Client: A cysteine sits among leucines on one helix of my target, a KEOPS complex subunit from a Candidatus Jordarchaeia archaeon. My binder is a nanobody, and both chains are numbered sequentially.

Target: MVQIKASINIECQNQKQAEIITKSLTPDNKPLPENISIDMSFKGREVKIVVECICRIETFISTLDDILASICLTESLISLAER

Starting nanobody: QVQLVESGGGLVQAGGSLRLSCAASGRTSSIIAIGWFRQAPGKEREIVGAIILRFGATYYADSVRGRVTISRDYAQNTVYLQMNSLKPEDTAVYYCAAPDRSGSDYYADYDAFYYWGQGTQVTVSS

This is the structural model for those sequences.
Amino acid sequence: MVQIKASINIECQNQKQAEIITKSLTPDNKPLPENISIDMSFKGREVKIVVECICRIETFISTLDDILASICLTESLISLAER
Amino acid sequence: QVQLVESGGGLVQAGGSLRLSCAASGRTSSIIAIGWFRQAPGKEREIVGAIILRFGATYYADSVRGRVTISRDYAQNTVYLQMNSLKPEDTAVYYCAAPDRSGSDYYADYDAFYYWGQGTQVTVSS
Repeated sequence: MVQIKASINIECQNQKQAEIITKSLTPDNKPLPENISIDMSFKGREVKIVVECICRIETFISTLDDILASICLTESLISLAER
Repeated sequence: QVQLVESGGGLVQAGGSLRLSCAASGRTSSIIAIGWFRQAPGKEREIVGAIILRFGATYYADSVRGRVTISRDYAQNTVYLQMNSLKPEDTAVYYCAAPDRSGSDYYADYDAFYYWGQGTQVTVSS
């Protein structure tokens, strides 16, 4: 196992999109595994995601993949709502 | 590869509550989210809300915010849509849907959701 930290900055088209993405990735009532932390925030059009874990690289990659897939889905949901 | 079945629809009086279920079967381990949609007669299908399964986070359309809750039962592989304070304008066929990562990424359009249930009718009388 290794200690891994990644920081992802995403610039959205507008503040509403940044807010929705941040909220859609914030866990409501489900605890994360104790060795993984995900912190999300937004300011203006920017979403900042910090992922930290003490884990195998495969686990970290899977977590990043799920985060990115969730962002893509959230963007699609926003587009549907604006029609 | 994935099958979705809605249940729990019916007739309810305005102000009442109803809980819909979406049961998933097949290759459910590849499902990252379940979305709830509705379509009233003569109108376009619209998003109601969604749940991101890994994180448990939820999204709700403005038209229903504060009146609906999406949750899941890990043991039953089922997602629920709890609707409260129902109004006649909530009358519609309600669908649950799931994205397909391989299919939705390929086309790069609005429609991220590939798998759809048959729908369940919700009728709200005044």

Consultant: Every structure and binding outcome here is a computed prediction, with nothing measured. Initially, the nanobody's CDR2 loop places R54 against target D66 and F55 against L25, I38, D66 and I67. Its Y59 and CDR3 residue F113 both meet target L77.

Client: What do I32V, G56N and Y110M do together?

Consultant: Predicted binding is essentially unchanged, so the starting design remains the template, the best so far. Binder position 32 in CDR1 loses target A69, and 110 in CDR3 loses S79 and R83. New contacts, from N56 to target K30 and I52 to target S70, may compensate.

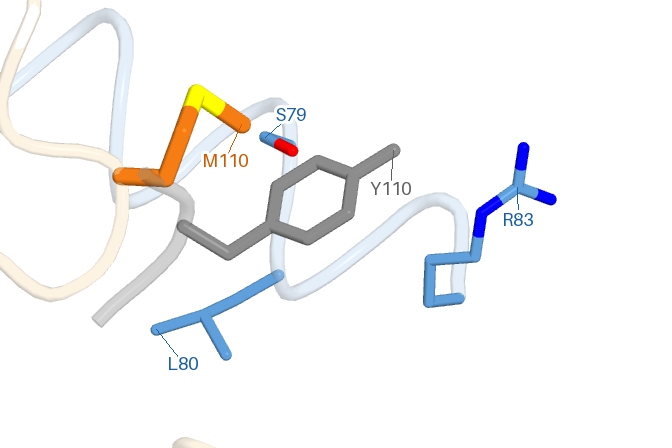
Y110M near target S79, L80 and R83, with the old side chain gray, the new one orange and target residues blue. The close-ups each come from a single predicted structure, whose polar contacts are dashed; a bond that most other predictions lack is treated as absent in the text.

Client: How about R54Q, T58Y and Y59V in CDR2?

Consultant: Predicted affinity falls, and no reliable pose emerges. In the template, R54 forms a salt bridge with target D66 and hydrogen bonds to K30 and T63, while T58 bonds to target D28. Glutamine cannot supply that charge, but any of the substitutions could be responsible.

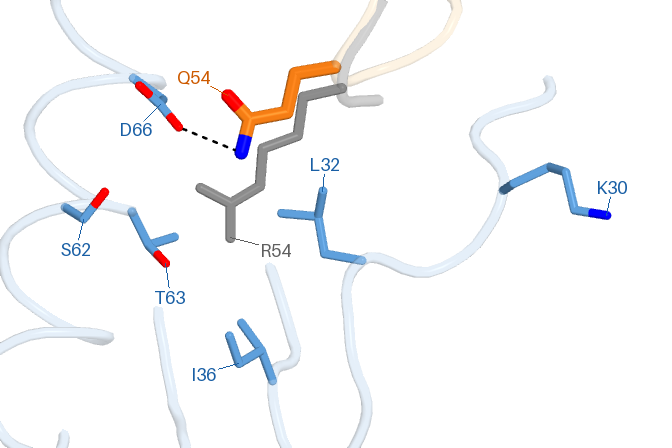
R54Q beside target K30, T63 and D66.

Client: And Y59S with F113L?

Consultant: This candidate has reduced predicted binding and an uncertain placement. Both original rings lie against target L77, with Y59 also reaching I20 and F113 reaching L73. Smaller side chains plausibly cover this hydrophobic patch less well.

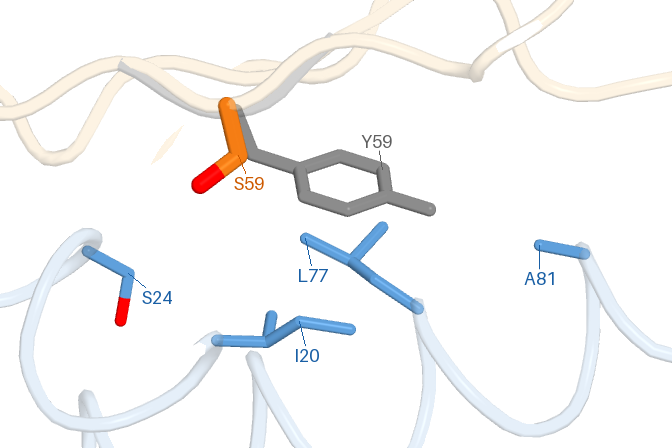
Y59S laid onto the template's pose, near target I20, S24, L77 and A81.

Client: What happens with L53F, G56R and T58D?

Consultant: Predicted affinity drops, with no dependable pose. Binder L53 only grazes target K30, and G56 grazes D28. Aspartate at 58 would put a negative charge where threonine bonds to that acidic D28, though repulsion is only a guess.

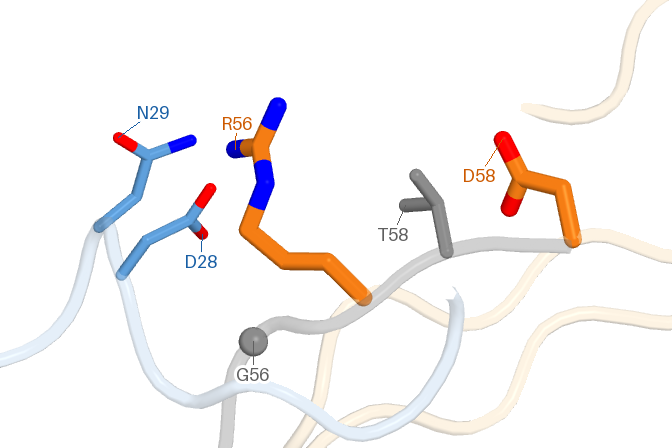
T58D and G56R near target D28 and N29.

Client: What about I32Y, G56A and F113Y?

Consultant: Predicted binding is reduced, and the docking is unresolved. Tyrosine may be too bulky where binder I32 meets target A69, or too polar where F113 meets L73 and L77. Alanine also restricts the backbone more than glycine does.

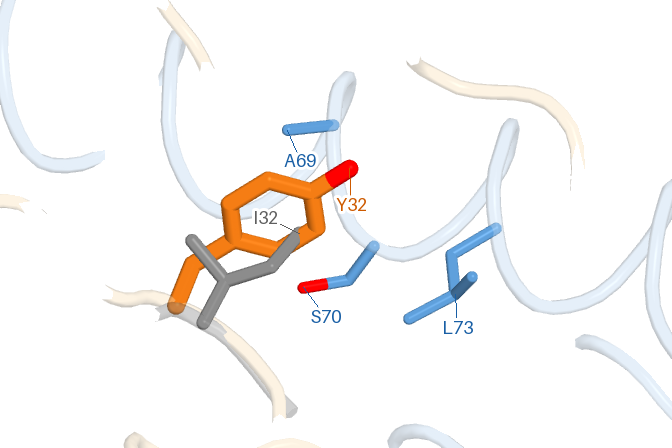
I32Y beside target A69, S70 and L73.

Client: Suppose I combine R54K, Y110N and F113L?

Consultant: Predicted affinity falls, without a trustworthy pose. Lysine keeps the charge that pairs with target D66, but lacks arginine's branched hydrogen-bonding tip. The rings against target S79, R83, L73 and L77 go too, so the cause is unclear.

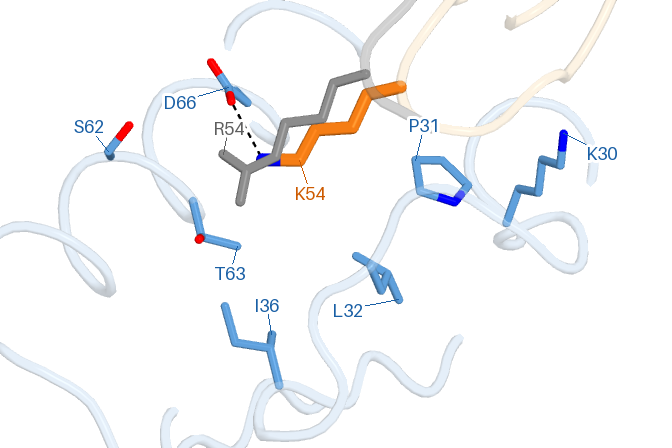
R54K near target K30, T63 and D66.

Client: How do P99I, Y107N and Y110E fare in CDR3?

Consultant: Predicted affinity rises, and this candidate becomes the template. N107 hydrogen-bonds to target S76, where tyrosine had no stable contact. E110 gives up target S79 and R83 and only skims L80, while I99, like the proline, brushes L73.

The pose shifts, bringing binder I52 onto target S70 and L77 and Y59 onto T74, although binder F37, I47 and F113 lose contacts. The new bond may help, but no substitution is isolated.

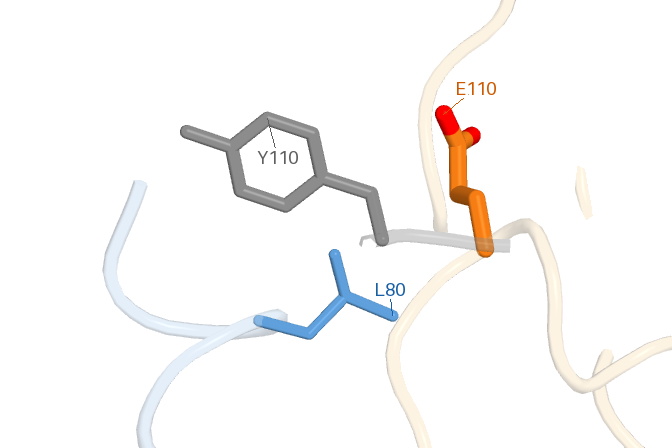
Y110E near target L80, with the old binder laid onto the new pose.

Client: On that template, what about A33L, G56N and A112S?

Consultant: Predicted binding is improved, and all three carry forward. In CDR1, A33 hardly reached target L73, whereas leucine rests against L73 and L77, plausibly filling a hydrophobic gap. N56 lightly touches target S24, P27 and P31, and position 112 still has no stable contact.

The pose moves again. Framework F37 and I47 regain target L80 and A81, and R54 pairs with D65, while binder I32, I52 and F55 each give up some packing.

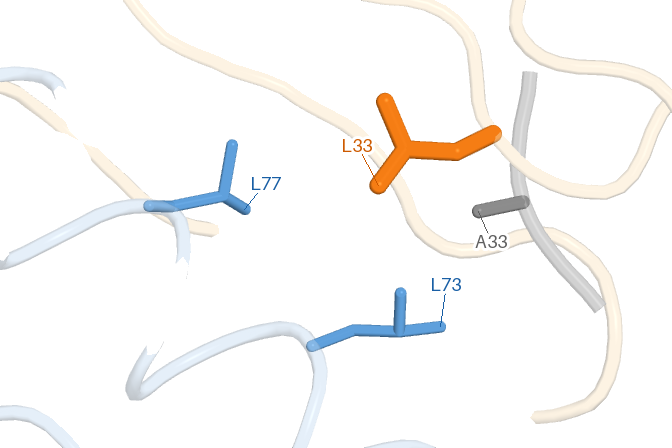
A33L beside target L73 and L77.

Client: What do A57F, Y106K and F113Q give?

Consultant: A fall in predicted affinity. F57 gains packing against target L25, P27 and S70, but neighboring F55 loses L25, which suggests competition for space. K106 keeps target A69 and trades C72 for L73. Q113 loses the light touch on target L77 and L80, and R54 loses its salt bridge to D65.

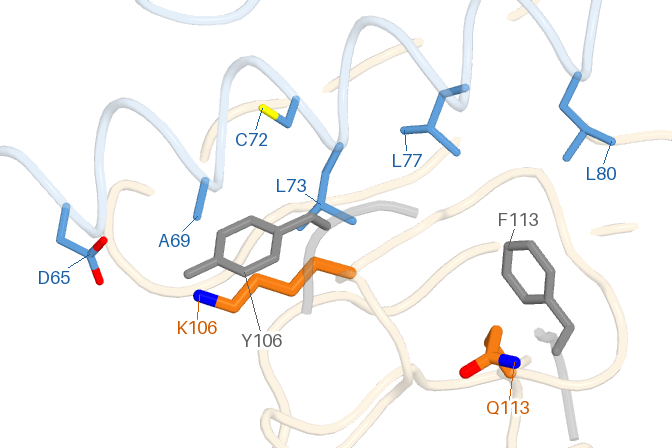
Y106K and F113Q with target A69, C72, L73, L77 and L80.

Client: And L33T, Y106R and A108S?

Consultant: Predicted binding is reduced. R106 adds a salt bridge to target D65 while keeping A69 and C72. However, T33 loses target L77 and scarcely reaches L73, and S108 bonds to the L73 backbone in place of alanine's backbone bond to S76. Those losses may outweigh the charge pair.

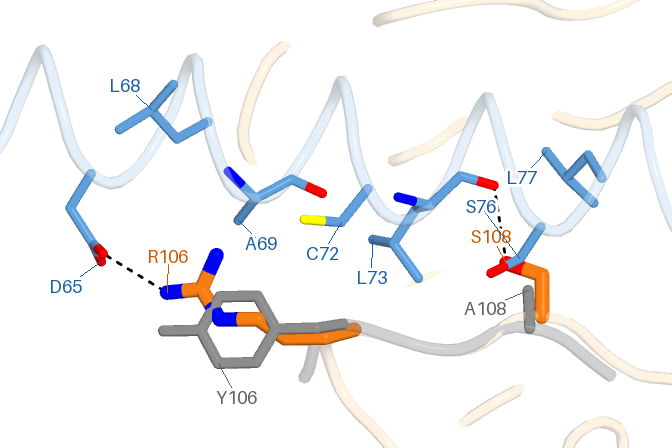
Y106R and A108S with target D65, A69, C72, L73, S76 and L77.

Client: What comes of F55R with N56L?

Consultant: Predicted affinity holds about level, and the template stays. F55 nestles among target L25, K30, L32, I38, D66 and I67. Arginine keeps D66 and forms a salt bridge with D28, perhaps offsetting the lost packing. L56 makes no lasting contact.

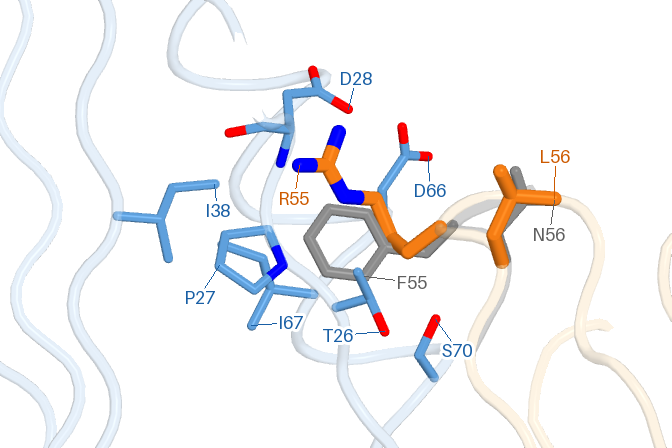
F55R and N56L near target P27, D28, I38, D66 and I67.

Client: How about F55L, Y59V and F113M?

Consultant: Predicted affinity falls sharply, leaving no credible pose. Each substitution removes an aromatic ring: from the hollow by target L25, from the patch of I20, L77, I78 and A81, and from the fringe near L80. Valine may be too short for that patch, but the effects cannot be separated.

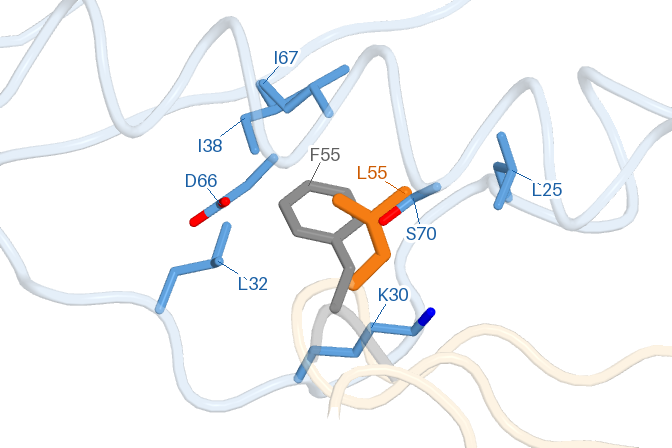
F55L among target L25, K30, L32, I38, D66 and I67.

Client: And Y59W, Y106R and A108H?

Consultant: Predicted binding is greatly reduced, and placement is unreliable. Binder Y59 already fits against target I20 and I78, and A108 sits close to S76 and L77, so larger rings may crowd either spot. Y106R also removes the ring on target A69 and C72.

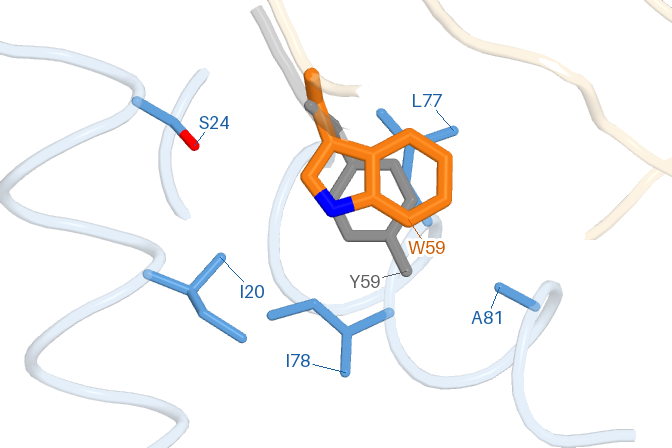
Y59W near target I20, L77, I78 and A81.

Client: What about N56Y, Y106E and N107Q?

Consultant: Predicted binding is about unchanged, so none is kept. E106 loses the packing on target A69 and C72, and Q107 loses the hydrogen bond to S76. Y56 now leans on target K30 and I52 gains T74 and L77, which may balance things.

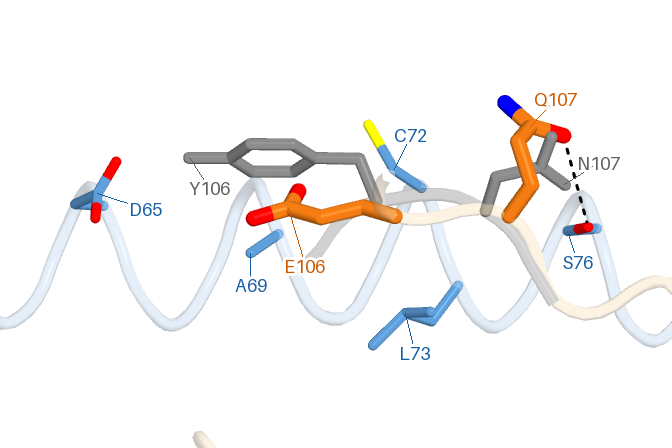
Y106E and N107Q near target A69, C72, L73 and S76.

Client: How do I52Y, R54L and T58S compare?

Consultant: Predicted affinity falls. Y52 reaches target L25 and L77 and hydrogen-bonds to T74, but leaves L73. L54 still touches target D66, yet loses A69 and the salt bridges to D65 and D66. S58 keeps only the backbone-to-backbone bond with target S24. The added contacts apparently fail to cover these losses.

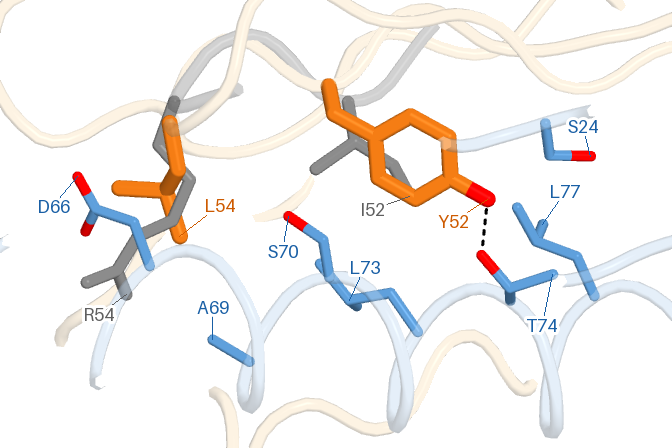
I52Y and R54L with target D66, A69, S70, L73, T74 and L77.

Client: What about R54Y with F55L?

Consultant: Predicted affinity rises greatly, making this the template. Y54 gives up the salt bridges but lies across target D66, A69 and L73. L55 keeps target L25, D66 and I67 while releasing K30, L32 and I38. Binder I52 gains target T74 and L77, and N56 bonds to the N29 backbone.

A broad ring may suit this helix face better than a charge does. F55L also appeared in a much poorer candidate, so the credit goes to the pair.

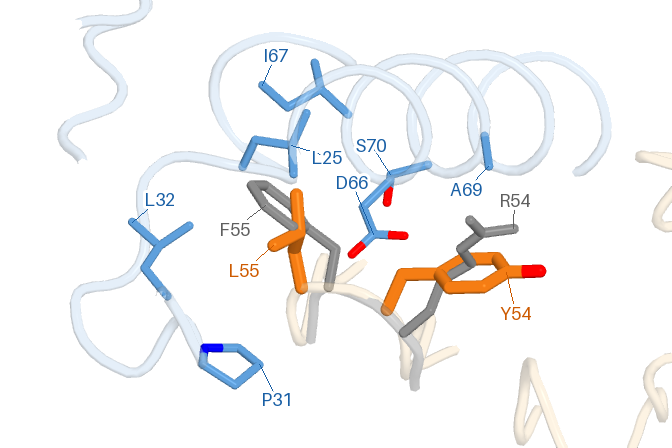
F55L and R54Y with target L25, D66, I67, A69 and S70.

Client: Which design is best overall?

Consultant: That last candidate, with a confidently modelled interface and far better predicted binding than the start. It carries A33L, R54Y, F55L, G56N, P99I, Y107N, Y110E and A112S.

Final nanobody: QVQLVESGGGLVQAGGSLRLSCAASGRTSSIILIGWFRQAPGKEREIVGAIILYLNATYYADSVRGRVTISRDYAQNTVYLQMNSLKPEDTAVYYCAAIDRSGSDYNADEDSFYYWGQGTQVTVSS

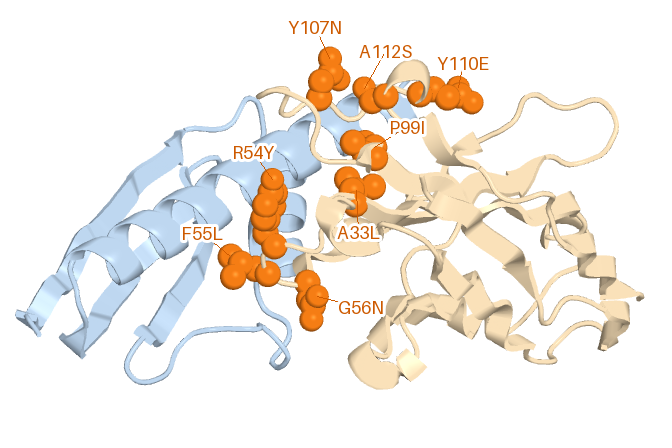
The final complex, with the target pale blue, the binder pale orange and side chains differing from the start as orange spheres.

Client: So what does this target want from a binder?

Consultant: The predictions favor hydrophobic cover over target L73 and L77, here from binder L33 and I52, with framework F37 and I47 on L80. They favor tyrosine at 54 alongside leucine at 55, covering target D66, A69 and L25, and tyrosine at 59 against I20, L77, I78 and A81. At the edges, binder N107 and a small A108 bond to target S76, T58 to S24, and N56 to N29.

They discourage shrinking 33, replacing Y59 or F113, and adding bulk at 52, 57 or 108, although each was tried only alongside other substitutions. Candidates that add a salt bridge while surrendering hydrophobic packing show no predicted gain.